# Reading a nanobody interface on a GNAT acetyltransferase

The nanobody covers a stretch of β-strands, with adjoining loops and a few helical residues, on a GNAT family acetyltransferase from Bacillales. This surface mixes hydrophobic patches, charged side chains and exposed backbone.

Target sequence: MLADPSEMLVREYVSRGKCFIMKRDEITIGTYVLIPTRPETAEIVNVAVDEGYHGQGYGKKLVLHAIETAKREGYKTIEIGTGNSGVLQLALYQKCGFRMISIDRDFFVRHYDDPIYENGIRVIDMVRLSQDL

Starting nanobody: QVQLQESGGGLVQPGGSLRLSCIASGRSRGVRSQGWFRQVPGKERTFVSGIRMPKDEEYYVNSVKGRFTISRDRAKNTVYLQMNSLKPEDTAVYYCAATVRTNGSLYWGQGTQVTVSS

Co-folded model of the target and the binder:
Amino acid sequence: MLADPSEMLVREYVSRGKCFIMKRDEITIGTYVLIPTRPETAEIVNVAVDEGYHGQGYGKKLVLHAIETAKREGYKTIEIGTGNSGVLQLALYQKCGFRMISIDRDFFVRHYDDPIYENGIRVIDMVRLSQDL
Amino acid sequence: QVQLQESGGGLVQPGGSLRLSCIASGRSRGVRSQGWFRQVPGKERTFVSGIRMPKDEEYYVNSVKGRFTISRDRAKNTVYLQMNSLKPEDTAVYYCAATVRTNGSLYWGQGTQVTVSS
């Protein structure tokens, strides 16, 4: 998965799961958190890449690392969610083997006081995706 | 696009307390998580604590669990880190970090120094 030996993912145990930090030399490139949500099911949350490192495939590397980690830790299902406006995220996750399984309509309307916009699209629904491991 | 401003660092004796603040501005409505990393000179930046929006789920590394508390003031777009029972190993520059929904970007503040020393 990490073909460049200067790239490494460092695990930090946290109260709700595991935080993974991708580093290149001493620079923090990106992060994700893996949390257990149900028996044998984990969720990838907070996939993020430093803005200066976008467009270089690091988002995909993070998601693939999370899938492999969940597999090695014995999970049977891995899940991820994104807002309805997350077209690039939906494409990325499906390329990594995820399938859309449900839509939690009005999720962002119920949980945020003010409207949120991404790419000119109001963020309203949570799209949930999963993959069997 | 998101600007983060930390405050509240300083010099404190072991066992003391500090409260860090991080105000988010710009396109802060799209912030998905906000929290704190810390860095000792010559070492890599490491995660400390975070809060995941919108349900405000709290995350802590094991070394600070029970001593540090993260919280959020939605009206002020501010996240706080209450640091109690401080130890010399907590000495570091503390960086506020935020992730945003748009393209999954990660943003950093400039850092605030925390020094725990007798």

All structures here are modelled, and every effect on binding is a computed judgment of the interface rather than a measurement. Residues are numbered sequentially along each chain, not by an antibody scheme, and all replacements are in the binder.

## Mutant 1: R29F

R29F performs about the same as the starting design in silico. The CDR1 arginine only grazes target Y112, D114 and I116, and phenylalanine is similarly loose beside target D114 and P115. Neither side chain appears to contribute much, and the replacement is not kept.

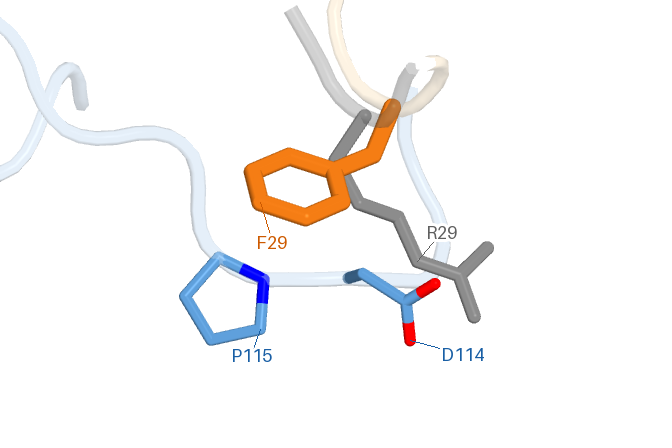
R29F beside target D114 and P115, with the old side chain gray, the new one orange and target residues blue. In every panel, a dashed line is a polar contact in that particular model; only those that persist from model to model count as bonds in the text.

## Mutant 2: L106A

L106A underperforms the starting design by a wide margin. In CDR3, L106 forms a backbone-to-backbone hydrogen bond with target V49, whereas the mutant cannot be placed reliably on the target. Alanine has the same backbone groups, so the leucine side chain probably helps seat this segment.

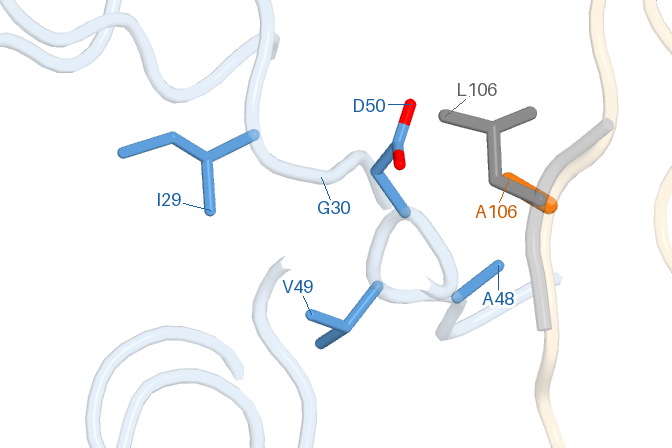
L106A with target I29, G30, A48, V49 and D50.

## Mutant 3: P54R

With P54R, the nanobody severely underperforms the starting design. The CDR2 proline rests against target F107, H111 and Y112, but arginine leaves no dependable model of the complex. A compact, rigid ring plausibly suits this aromatic cluster better than a long, charged chain, and may also shape the loop.

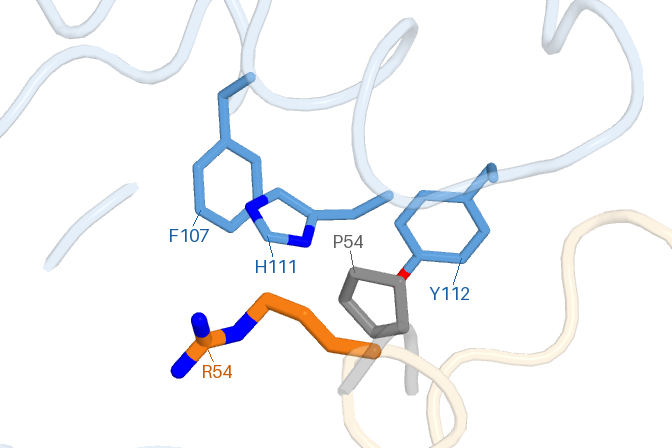
P54R beside target F107, H111 and Y112.

## Mutant 4: G104R

G104R greatly underperforms the starting design in silico. This CDR3 glycine hydrogen-bonds to the backbone of target V49, and the mutant's binding arrangement is uncertain. Such a close approach may leave no room for arginine, or may need a backbone conformation that favors glycine.

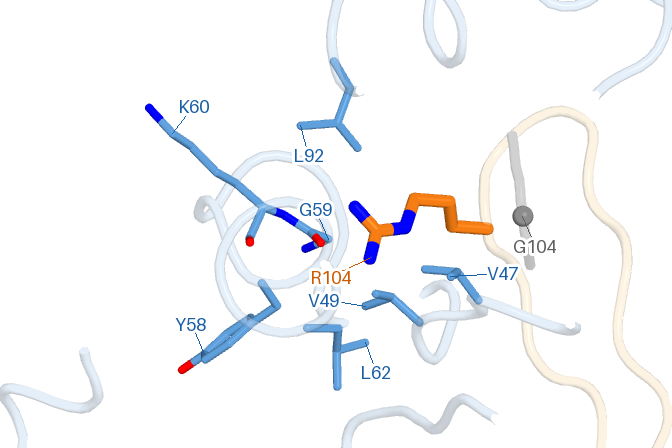
G104R laid onto the earlier design's pose, among target residues including V47, V49, Y58 and L62.

## Mutant 5: E58L

E58L comes out level with the starting design. The backbone of E58, in CDR2, hydrogen-bonds to target S15 and R16, while leucine only brushes them. Binder N103 also loses its packing against target H54. These contacts seem dispensable, but there is no gain and glutamate stays.

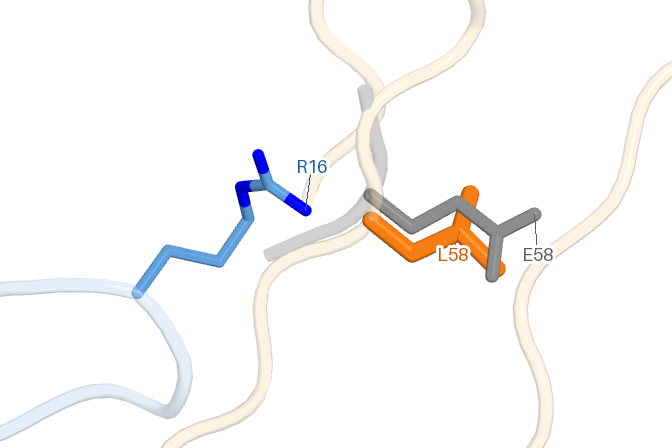
E58L next to target R16.

## Mutant 6: L106N

The L106N mutant underperforms the starting design heavily. Leucine's backbone pairs with target V49, but with asparagine no trustworthy complex emerges. Asparagine is close to leucine in size yet polar, which suggests that the position needs hydrophobic character as well as bulk.

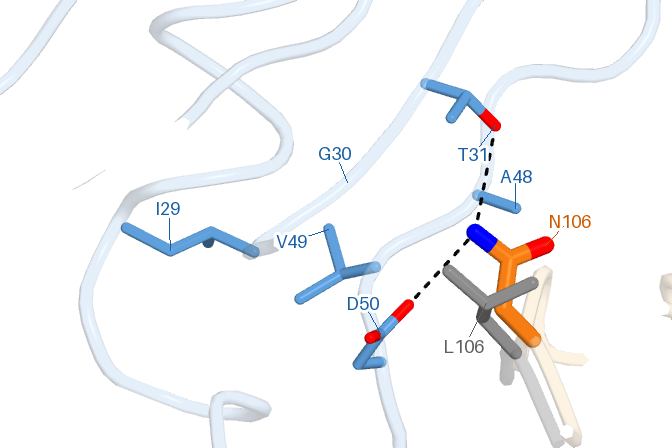
L106N with target I29 to T31 and A48 to D50.

## Mutant 7: S105I

S105I underperforms the starting design in silico. The CDR3 serine lightly touches target A48, V49 and H54, whereas isoleucine presses against target E51 and H54. Binder T102 gains a hydrogen bond to target E118, but binder S33 loses its bond to target N46, and binder N103 its packing against H54. The branched side chain may make its contacts by shifting others out of place.

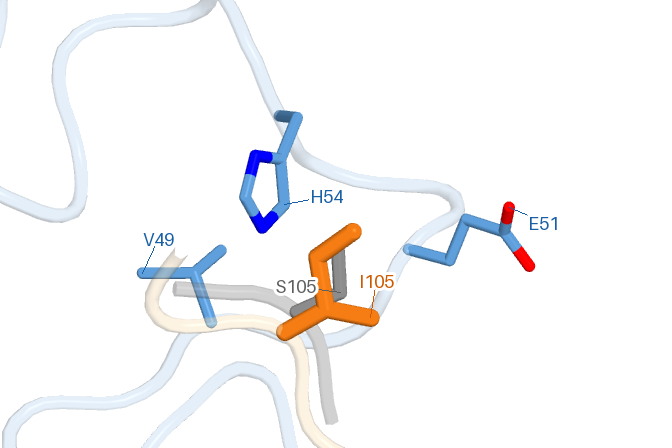
S105I near target V49, E51 and H54.

## Mutant 8: Y59F

Y59F roughly matches the starting design and is not carried forward. The CDR2 tyrosine lies against target R16, V33 and I35, and phenylalanine retains the R16 and I35 contacts. The hydroxyl therefore seems to add little.

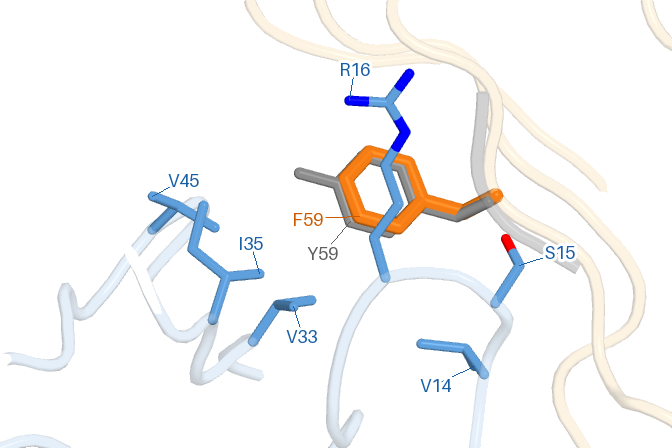
Y59F among target residues including R16, V33 and I35.

## Mutant 9: G30L

G30L outperforms the starting design in silico. The CDR1 glycine scarcely reaches target I116, while leucine packs against that loop residue. Binder R27 also gains a hydrogen bond to the backbone of target Y117, although binder N103 loses its packing against target H54. Pairing hydrophobic side chains is a likely source of the gain. This mutant becomes the best design so far, and L30 is carried forward.

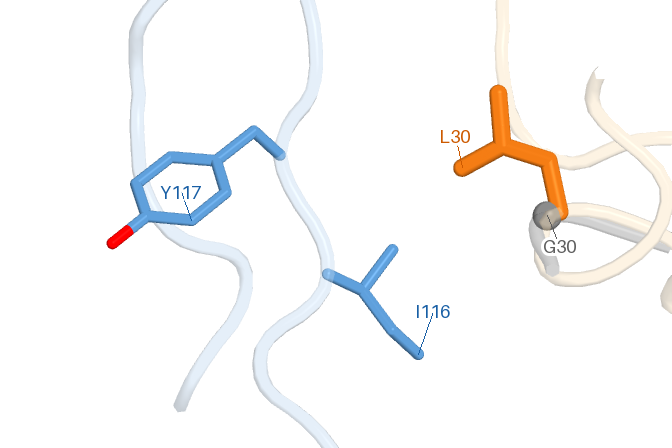
G30L beside target I116 and Y117.

## Mutant 10: S33L

Adding S33L gives a mutant that greatly underperforms the best design so far. In that design, the CDR1 serine makes only glancing contact with target N46, and leucine packs against it. More contact need not help: a bulky hydrocarbon may crowd the polar amide while offering it no hydrogen bond.

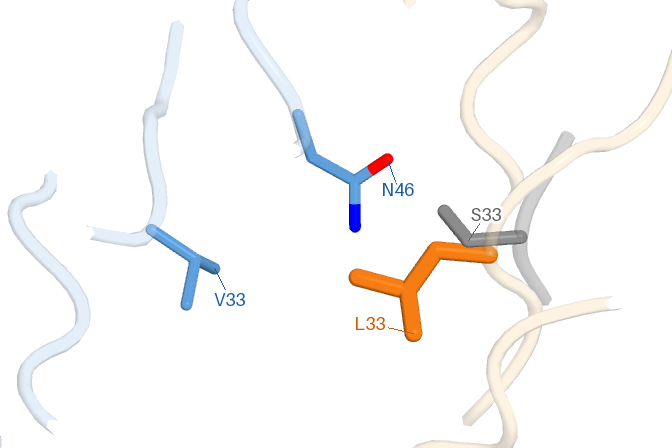
S33L with target V33 and N46.

## Mutant 11: S105K

S105K underperforms the best design so far. In place of serine's light contacts, lysine packs against target E51 and H54 and forms a salt bridge with E51. Meanwhile, binder L30 loses its packing on target I116. Isoleucine also gains local contacts while others disappear, so size is a likelier problem than charge.

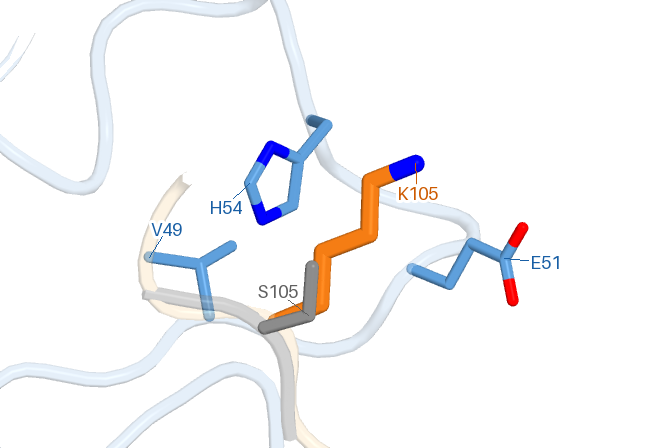
S105K near target V49, E51 and H54.

## Mutant 12: N103Y

N103Y is on a par with the best design so far. The CDR3 asparagine skims target H54, Q89 and E118, and tyrosine hydrogen-bonds to target N119. The new bond brings no evident predicted benefit, so asparagine remains.

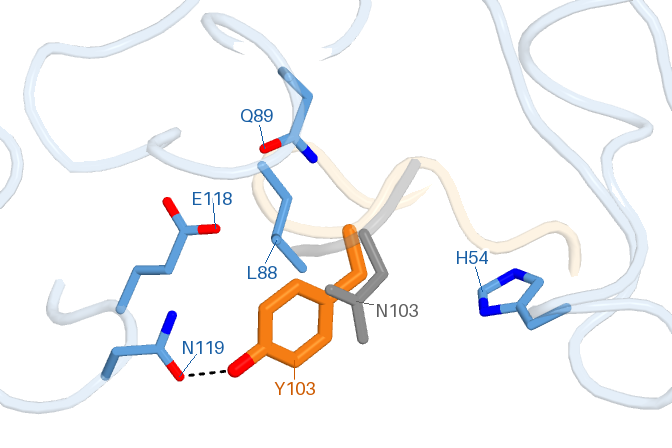
N103Y among target H54, L88, Q89, E118 and N119.

## Mutant 13: R32T

In silico, R32T outperforms the best design so far. The CDR1 arginine packs against target N46, while threonine has no persistent contact with the target. The gains are in CDR3, where binder R101 now packs against target G81 and T82 and hydrogen-bonds through its backbone to T82.

In exchange, R101 leaves target F108, binder T102 loses its packing on target E118, and binder W108 loses its hydrogen bond to target D50. Removing the long arginine may let R101 settle into a better site. R32T joins G30L in the new best design so far.

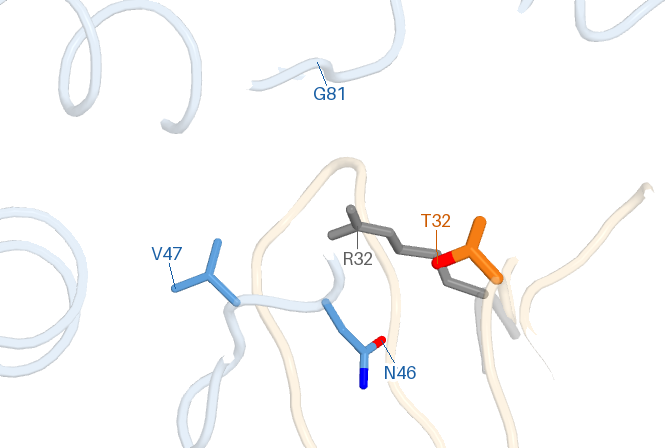
R32T with target N46, V47 and G81.

## Mutant 14: N103L

N103L sharply underperforms the best design so far. With T32 present, binder N103 packs against and hydrogen-bonds to target E118, whereas leucine merely grazes target Q89. Binder R101 loses its packing on target G81 and its bond to target T82, forming a salt bridge with E118 instead. Binder S33 also loses its bond to target N46.

Hydrogen-bonding ability may matter here, since tyrosine has it and leucine does not. However, the tyrosine mutant still carries R32, so the comparison is indirect.

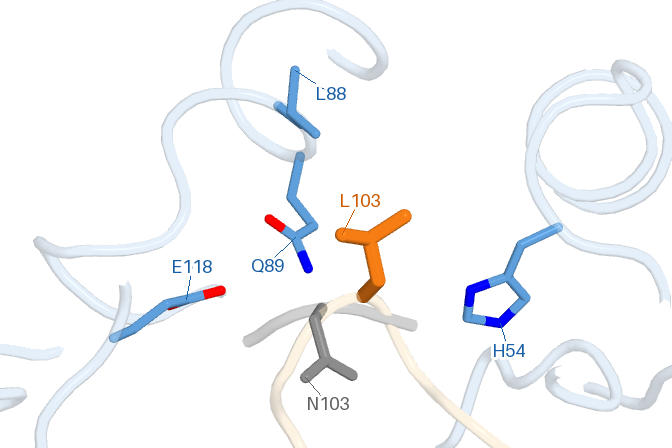
N103L among target H54, L88, Q89 and E118.

## Mutant 15: Y107R

Y107R performs much like the best design so far. Both side chains at this CDR3 position lie against target E51, and arginine adds a salt bridge. Other contacts shift both ways: binder W108 regains its bond to target D50, for example, while binder L106 loses its packing on target G30. The changes may cancel, and tyrosine stays.

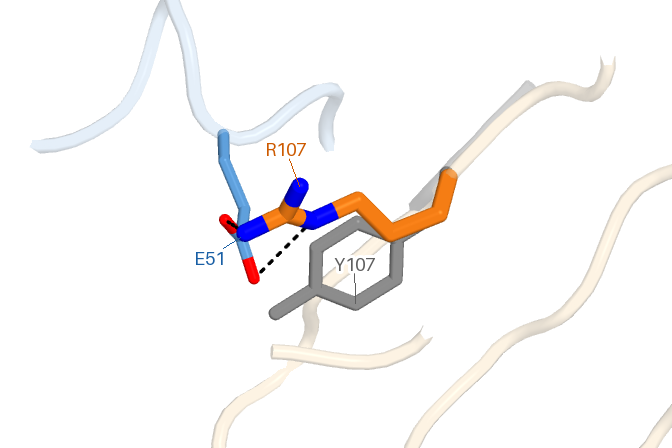
Y107R next to target E51.

## Mutant 16: L106Y

L106Y underperforms the best design so far by a large margin in silico. Tyrosine keeps leucine's packing against target G30, A48 and V49, preserves the V49 backbone bond, and also reaches target T31. Binder F47 loses a backbone hydrogen bond to target E12, but the contacts do not readily explain so large a drop. Together with alanine and asparagine, this result suggests a site fitted to a medium-sized hydrophobic side chain.

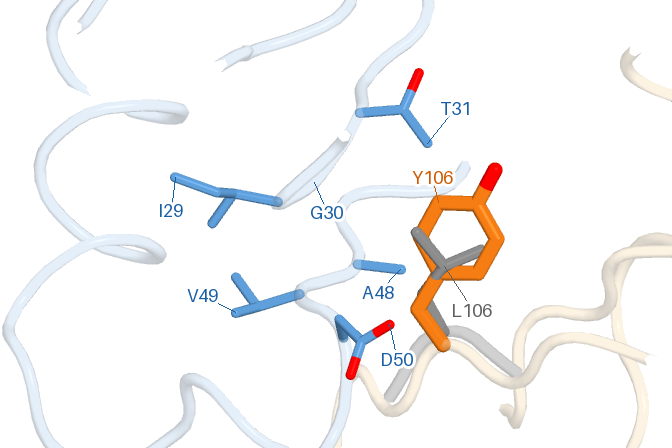
L106Y with target I29 to T31 and A48 to D50.

## The best design and what the target favors

The best design overall is G30L+R32T, which far outperforms the starting nanobody in silico and has a confidently predicted interface.

Final sequence: QVQLQESGGGLVQPGGSLRLSCIASGRSRLVTSQGWFRQVPGKERTFVSGIRMPKDEEYYVNSVKGRFTISRDRAKNTVYLQMNSLKPEDTAVYYCAATVRTNGSLYWGQGTQVTVSS

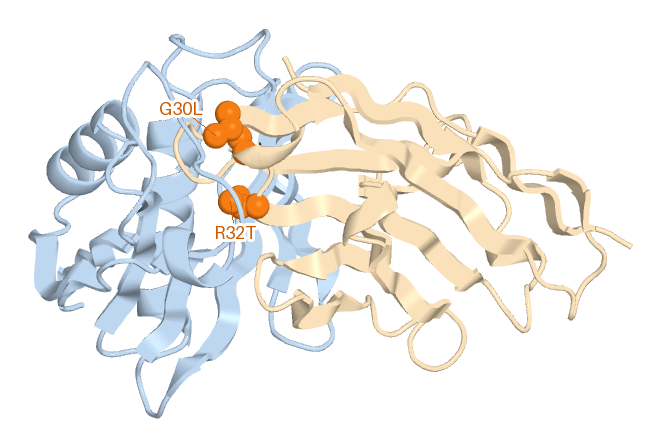
The final complex, with the target pale blue, the binder pale orange and the side chains of G30L+R32T as orange spheres.

The predictions favor a CDR3 that fits closely against the backbone of target V49, with glycine at binder position 104, a small residue such as serine at 105, and leucine at 106. They also favor a hydrogen-bonding side chain at 103, near target E118, and proline at 54, against the aromatic cluster. In CDR1, they favor hydrophobic leucine at 30 to meet target I116, the shorter threonine over arginine at 32, and small, polar serine at 33 beside target N46.

Other modelled contacts persist from start to finish but are untested by replacement: binder F37 on target I21, binder F47 on target V14 and C19, and the salt bridge from binder R52 to target E43. Binder positions 29, 58, 59 and 107 each tolerate the one replacement tried.

For better predicted binding, avoid enlarging binder positions 104 and 105, putting arginine at 54 or leucine at 33 or 103, and making 106 smaller, polar or aromatic. Judge any new salt bridge or packing contact together with what it displaces elsewhere in the interface.